Researcher: The target is ferrous iron transport protein A from Myxococcia: MPSASDSSAPTVALDSLRAGERAVIATVEAEGALAQRLADLGFLPGTPISLLRRAPLGDPISFWLRGCELCLRGREARTVRVLRS

The starting binder is a nanobody, numbered sequentially along its chain: EVQLVESGGGLVQAGGSLRLSCAASGFTISGSLMTWYRQAPGKEREWVAAINADGDTFYADSVKGRFTISRDNSKNTVYLQMNSLKPEDTAVYYCNVMQYRGIKATKNYWGQGTQVTVSS

Predicted structure:
């Protein structure tokens, strides 16, 4: 296999988890203000996260992270890439 | 220059054990999410295990209970202990790290891989 920077590591989008699934954050692909907000909320590489529930219409989505329940829109959660257990 | 060098692969009979090592240079592993992946011939590279800066460990379902990821920060090395090996575990195993600026990934580094072959 080629050396560094030749390919991205396989991950899945955070919004693809099922209720009750656990994962660990690998990367955040968000830009600008969303990226800063996610960092401020503690969406950091290596952080355990789980999907708690979805609103009846499927959006927004609730997550457990760093001892807190947080909500994201589906499009926001999609920018967070995780390693799913 | 960031480098990852895997070692410890080999040929082993089903039910056997191997311990892989990933020696890192050019950065300190203690603050990083360190990950093992594997790729069998003709298949996509798949995630196996990860260890974060806090020492929490995470495993793919296919290896849970059989594999253990660990690290030795003083040797800047990550390990994968593989027990109860199956022919399905046959693959090239790769160590991976991503570097960040804040939460944004800047570079993705792979080792050259180490071959694990499990005979029936």
């Amino acid at each position: 296999m080629p050396s560094a920077s030749d390919s991205s590591a396989p991950t899945v989008a955070l919004d693809s988890l099922r209720a009750g699934e656990r994962a660990v954050i690998a990367t955040v692909e968000a830009e600008g203000a969303l990226a800063q907000r996610l960092a401020d909320l503690g969406f950091l590489p290596g952080t355990p996260i789980s999907l708690l529930r979805r609103a009846p219409l499927g959006d927004p989505i609730s997550f457990w992270l760093r001892g807190c329940e947080l909500c994201l829109r589906g499009r926001e959660a999609r920018t967070v890439r995780v390693l799913r257990s | 220059e960031v480098q990852l060098v895997e070692s410890g692969g080999g040929l082993v009979q089903a039910g056997g054990s191997l311990r892989l090592s990933c020696a890192a240079s050019g950065f300190t592993i203690s603050g990083s999410l360190m990950t093992w992946y594997r790729q069998a011939p003709g298949k996509e590279r798949e995630w196996v295990a990860a260890i974060n800066a806090d020492g929490d460990t995470f495993y793919a379902d296919s290896v849970k209970g059989r594999f253990t990821i660990s690290r030795d920060n003083s040797k800047n090395t990550v390990y994968l202990q593989m027990n109860s090996l199956k022919p399905e575990d046959t693959a090239v195993y790769y160590c991976n790290v991503m570097q960040y600026r804040g939460i944004k990934a800047t570079k993705n580094y792979w080792g050259q891989g180490t071959q694990v072959t499990v005979s029936s």

Modeller: Every structure and binding outcome here is computed, not measured.

Researcher: What happens with glutamate in place of the binder's Phe58 and valine in place of its Ile103?

Modeller: That is a poorer predicted binder. Phe58, in the binder's CDR2 loop, originally rests against target Val24 and Pro48, while Ile103, in CDR3, fills a hydrophobic patch of target Val28, Ala35, Ala39, Leu44 and Pro45. The variant has no reliable pose, but both edits plausibly sacrifice nonpolar contact.

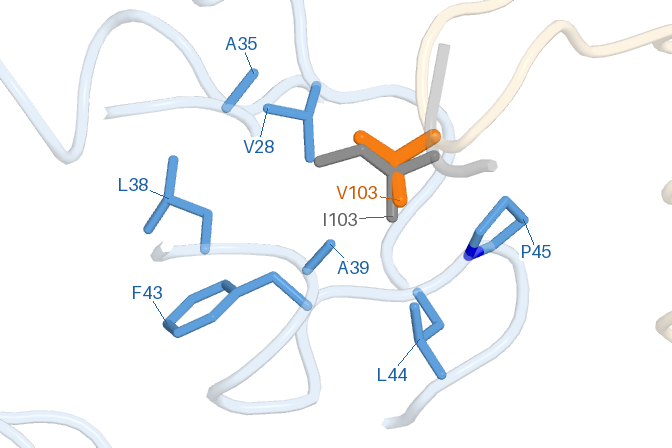
Valine (new, orange) in place of Ile103 (old, gray), near target Val28 and Leu44 (blue). Here and below, any dashes link polar atoms that lie close in one sampled model; the text goes by what most predictions agree on, which may be fewer bonds.

Researcher: And leucine in place of Ile103, with aspartate in place of Asn108?

Modeller: The modelled interface deteriorates. Leucine makes a backbone hydrogen bond with target Val28 but loses target Ala35 and Pro45, so shape may matter. Aspartate trades hydrogen bonds to target Ser5 and Ser7 for one to Ala9.

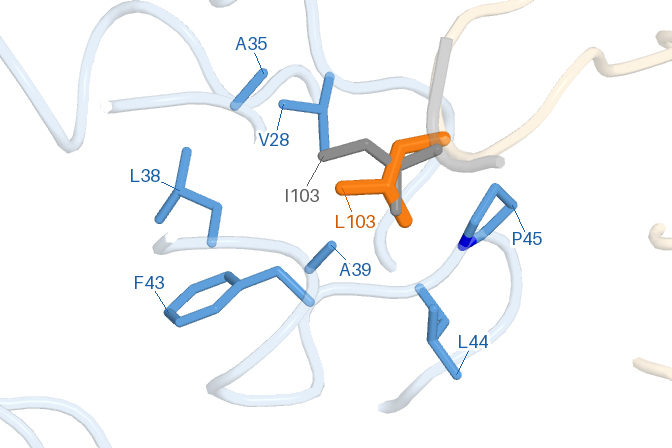
Leucine in place of Ile103, near target Val28, Ala39 and Leu44.

Researcher: Threonine in place of Asp56 and asparagine in place of Phe58?

Modeller: This is expected to be a much weaker binder, and its placement is uncertain. Asp56 only grazes target Pro48, so losing the aromatic ring is the likelier cause.

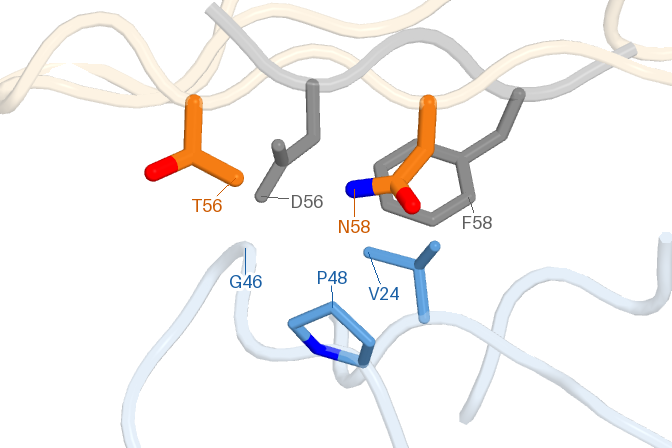
Asparagine in place of Phe58 and threonine in place of Asp56, near target Val24 and Pro48.

Researcher: Threonine in place of Asn52 and glutamate in place of Asn96?

Modeller: The pair is far inferior by the score, with no dependable pose. Asn52 hydrogen-bonds to the backbone of target Gly46, which shorter threonine may not reach. Glutamate also brings charge to a position beside target Ala9.

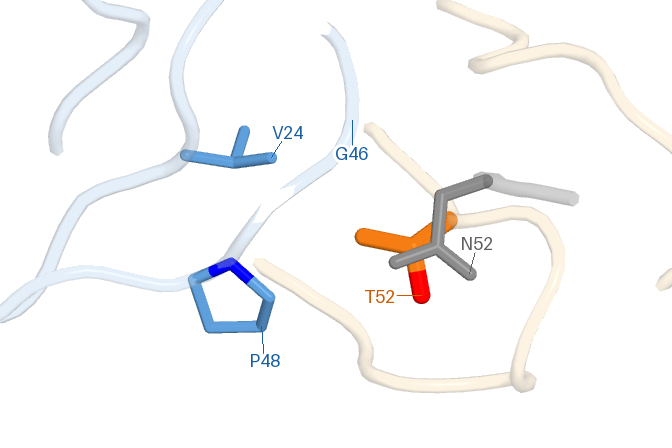
Threonine in place of Asn52, near target Gly46.

Researcher: What about methionine in place of Ala50 and phenylalanine in place of Ile103?

Modeller: They give a much poorer predicted binder. Extra bulk may crowd target Leu83, which Ala50 brushes, or the hydrophobic patch, though no trustworthy pose shows this.

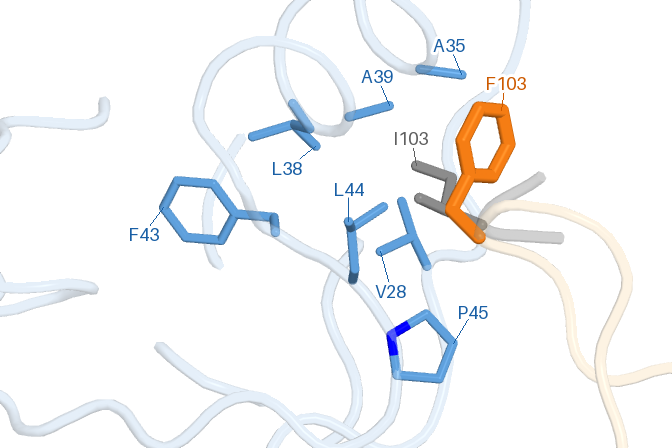
Phenylalanine in place of Ile103, near target Val28 and Leu44.

Researcher: Valine in place of Leu33, tyrosine in place of Phe58, alanine in place of Ile103 and methionine in place of Tyr109?

Modeller: The modelled interface deteriorates sharply, leaving the pose unresolved. Alanine probably underfills the hydrophobic patch, but Leu33's contact with target Gly46 and Tyr109's with target Ala4 are also at stake.

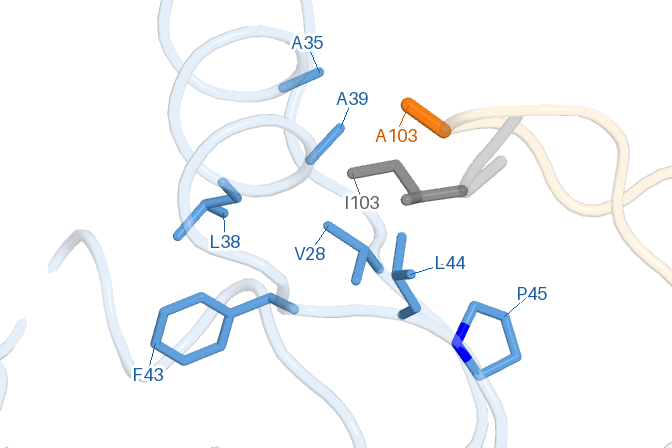
Alanine in place of Ile103, overlaid on the earlier pose near target Val28 and Leu44.

Researcher: Tyrosine in place of Phe58 and asparagine in place of Tyr59?

Modeller: This is a better predicted binder and becomes the best design so far. Tyrosine keeps a ring against target Val24 and Pro48, and position 59 still just skims target Ser85. Binder Asp61 gains contact with that serine, and binder Asn108 with target Ser8, so the benefit may be indirect.

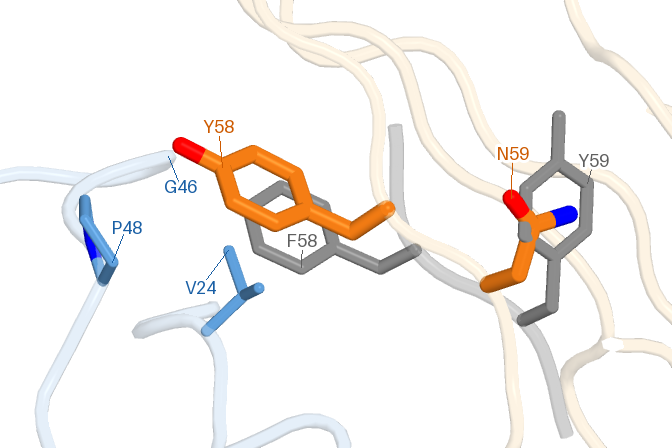
Tyrosine in place of Phe58 and asparagine in place of Tyr59, with target Val24 and Pro48.

Researcher: Building on that, phenylalanine in place of Thr35 and valine in place of Ile103?

Modeller: The result is inferior by the score. Phenylalanine, in CDR1, meets target Leu83 more fully, but smaller valine loses target Leu38, which Ile103 now reaches. Binder Tyr37 also drops its hydrogen bond to target Pro10.

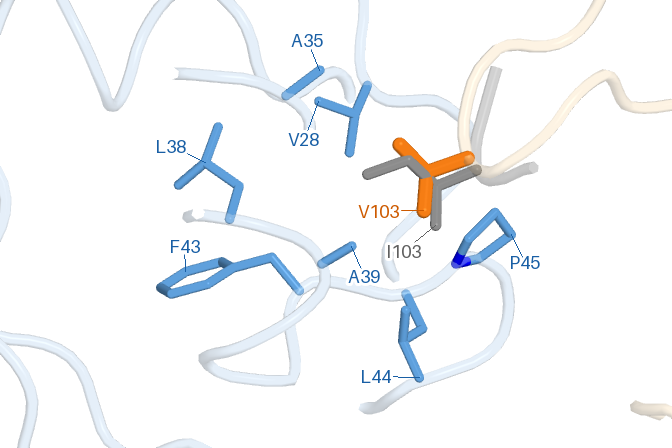
Valine in place of Ile103, near target Val28 and Leu38.

Researcher: Arginine in place of Leu33, leucine in place of Asn96, tryptophan in place of Tyr100 and threonine in place of Ile103?

Modeller: A far weaker binder is expected, and no clear pose emerges. Polar threonine may suit the hydrophobic patch badly, and tryptophan could forfeit Tyr100's hydrogen bond to target Ala26.

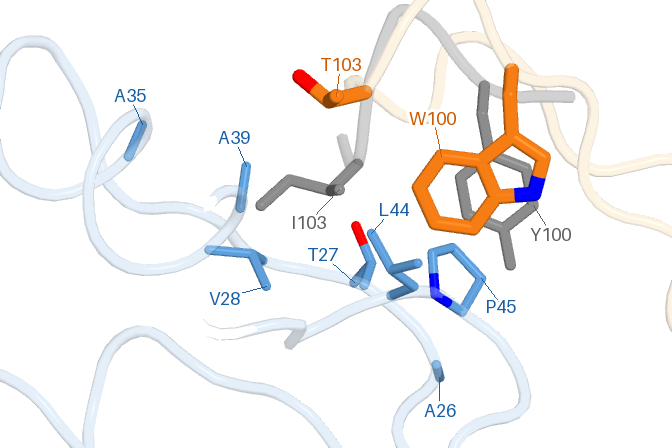
Threonine in place of Ile103 and tryptophan in place of Tyr100, overlaid on the earlier pose near target Ala26 and Val28.

Researcher: Alanine in place of Leu33 and valine in place of Ile103?

Modeller: By the score, this is greatly inferior. Its pose is uncertain, but both side chains shrink, plausibly loosening contact with target Gly46 and the hydrophobic patch.

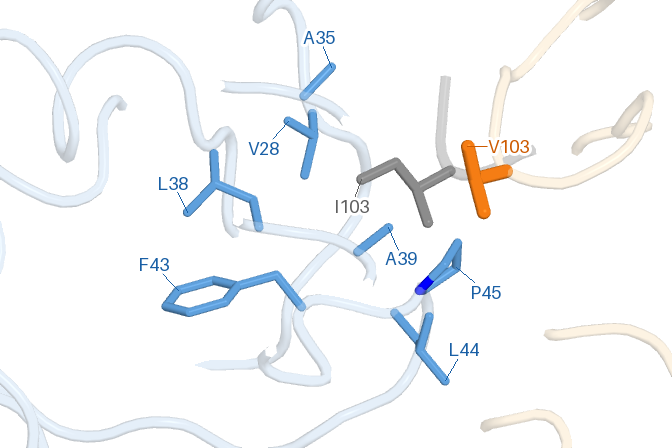
Valine in place of Ile103, overlaid on the earlier pose near target Leu38 and Leu44.

Researcher: Phenylalanine in place of both Leu33 and Tyr58, tyrosine in place of Asn59 and alanine in place of Lys107?

Modeller: This round yields a poorer predicted binder. Phe33 spreads beyond target Gly46 onto Val24, Ala26, Pro45 and Leu83, yet binder Tyr37 and Ile103 lose hydrogen bonds to the target's backbone. Undoing the earlier pair of edits may also contribute.

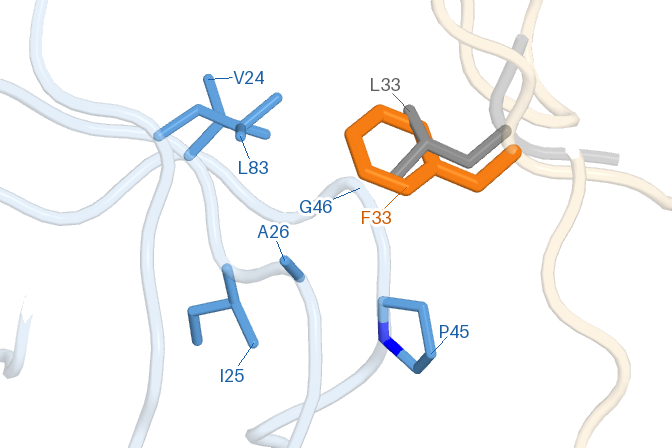
Phenylalanine in place of Leu33, near target Val24, Pro45 and Leu83.

Researcher: Isoleucine in place of Thr35, phenylalanine in place of Tyr58, tryptophan in place of Asn96 and tyrosine in place of Lys107?

Modeller: The modelled interface improves, and all four edits carry forward. Ile35 and Trp96 turn glancing contacts with target Leu83 and Ala9 into nonpolar packing, perhaps outweighing hydrogen bonds lost by binder Tyr100 and Ile103. Phe58 keeps the same partners, and position 107 has no lasting target contact either way.

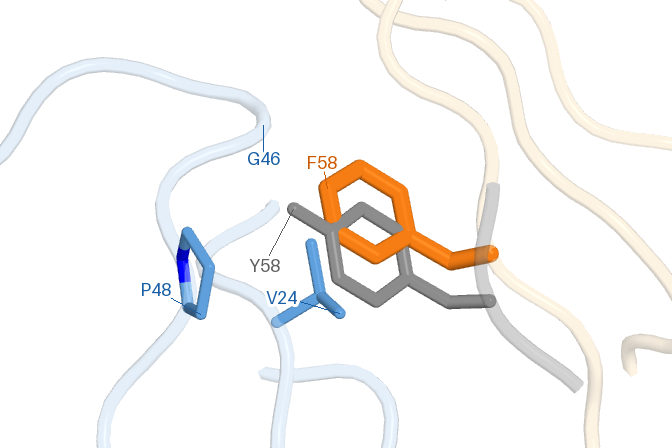
Phenylalanine in place of Tyr58, near target Val24 and Pro48.

Researcher: Threonine in place of Ile35, aspartate in place of both Tyr100 and Gly102, and glutamine in place of Asn108?

Modeller: That is a far poorer predicted binder, without a credible pose. The aspartates put charge at positions facing nonpolar target Pro45, and threonine probably gives up the packing against target Leu83.

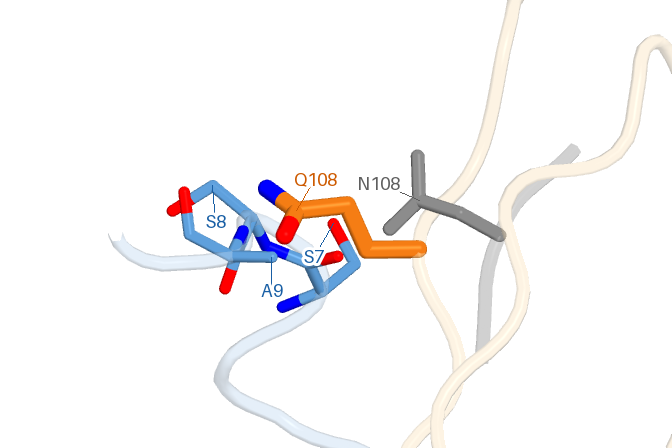
Glutamine in place of Asn108, overlaid on the earlier pose near target Ser7 and Ser8.

Researcher: Phenylalanine in place of Asn52 and histidine in place of Asn108?

Modeller: The modelled interface deteriorates greatly, and the binder cannot be placed reliably. Asn108 only brushes target Ser7 and Ser8, so suspicion falls on phenylalanine, whose ring cannot hydrogen-bond to target Gly46.

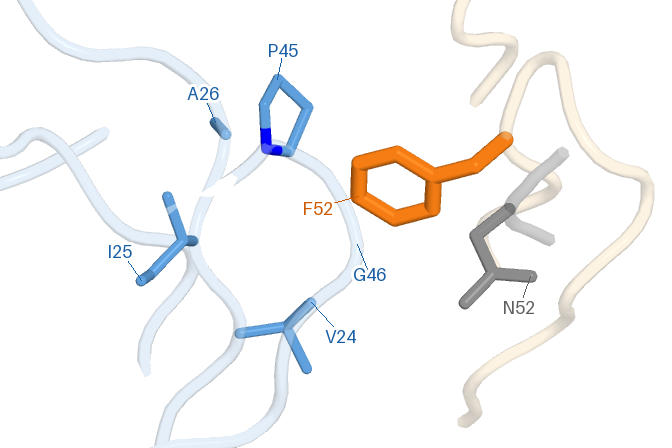
Phenylalanine in place of Asn52, near target Pro45 and Gly46.

Researcher: Lysine in place of Tyr107 and tryptophan in place of Asn108?

Modeller: This is expected to be a much weaker binder. Tryptophan lies against target Pro10 and the pose moves. Binder Tyr37 loses its hydrogen bond to that proline and binder Arg45 its contact, suggesting that the new ring displaces them.

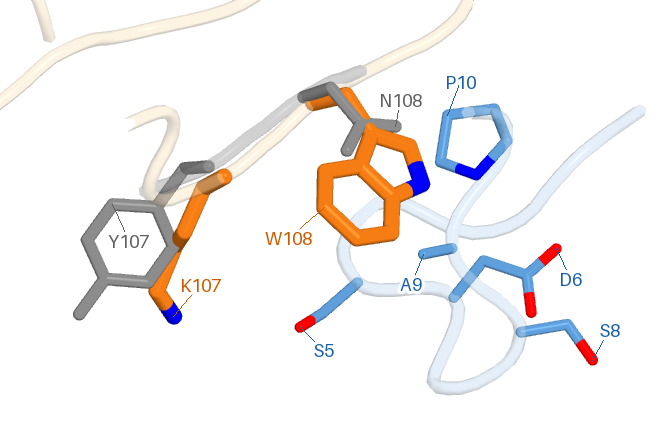
Tryptophan in place of Asn108 and lysine in place of Tyr107, with the old binder overlaid on the new pose near target Ala9 and Pro10.

Researcher: Asparagine in place of Trp96 and tryptophan in place of Asn108?

Modeller: This pair is superior by the score and is kept. Asn96 hardly reaches target Ala9, but Trp108 covers target Ser8 and Ala9, and binder Tyr100 regains its hydrogen bond to target Ala26. There may be room for only one tryptophan here, although the previous round also differs at position 107.

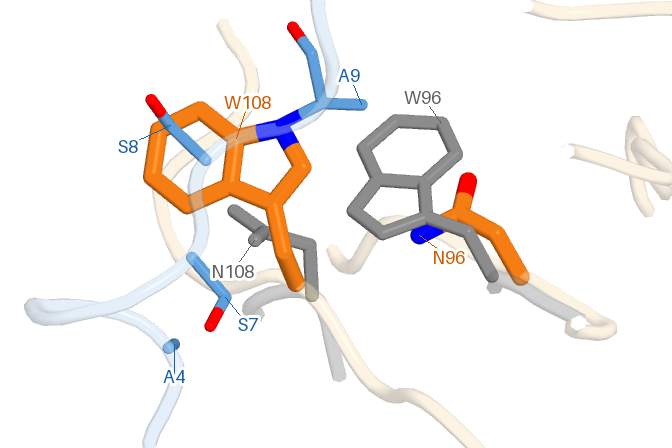
Tryptophan in place of Asn108 and asparagine in place of Trp96, near target Ser8 and Ala9.

Researcher: Which design is best overall?

Modeller: That one, which is expected to be a far stronger binder than the start and differs from it by carrying Ile35, Asn59, Tyr107 and Trp108: EVQLVESGGGLVQAGGSLRLSCAASGFTISGSLMIWYRQAPGKEREWVAAINADGDTFNADSVKGRFTISRDNSKNTVYLQMNSLKPEDTAVYYCNVMQYRGIKATYWYWGQGTQVTVSS

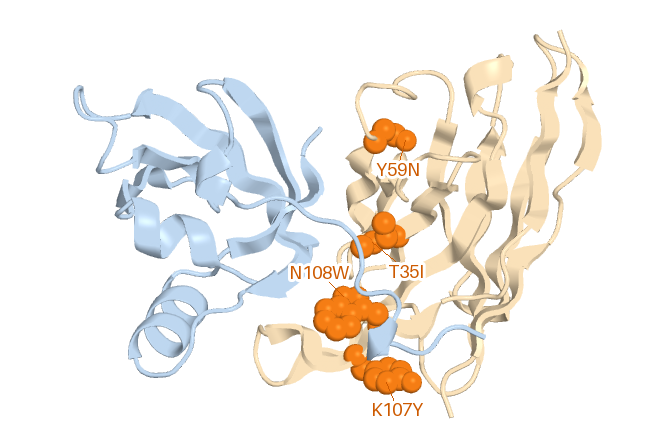
The final complex, with the target pale blue, the binder pale orange and the changed side chains as orange spheres.

Researcher: What does this target want from a binder?

Modeller: The predictions favor Ile103 in the target's hydrophobic patch, an aromatic ring at binder position 58 against target Val24 and Pro48, and aliphatic side chains at 33 and 35 beside target Gly46 and Leu83. Binder Tyr37, Asn52 and Tyr100 supply hydrogen bonds to the target's backbone, while binder Asp61 and Lys104 form salt bridges with target Arg22 and Glu31. One tryptophan, at binder position 96 or 108, appears to suit target Ala9.

The predictions disfavor replacing the binder's Ile103, Leu33 or Asn52, removing its ring at 58, and putting charge against nonpolar surfaces. Because every round combines edits, these preferences for individual positions remain inferences.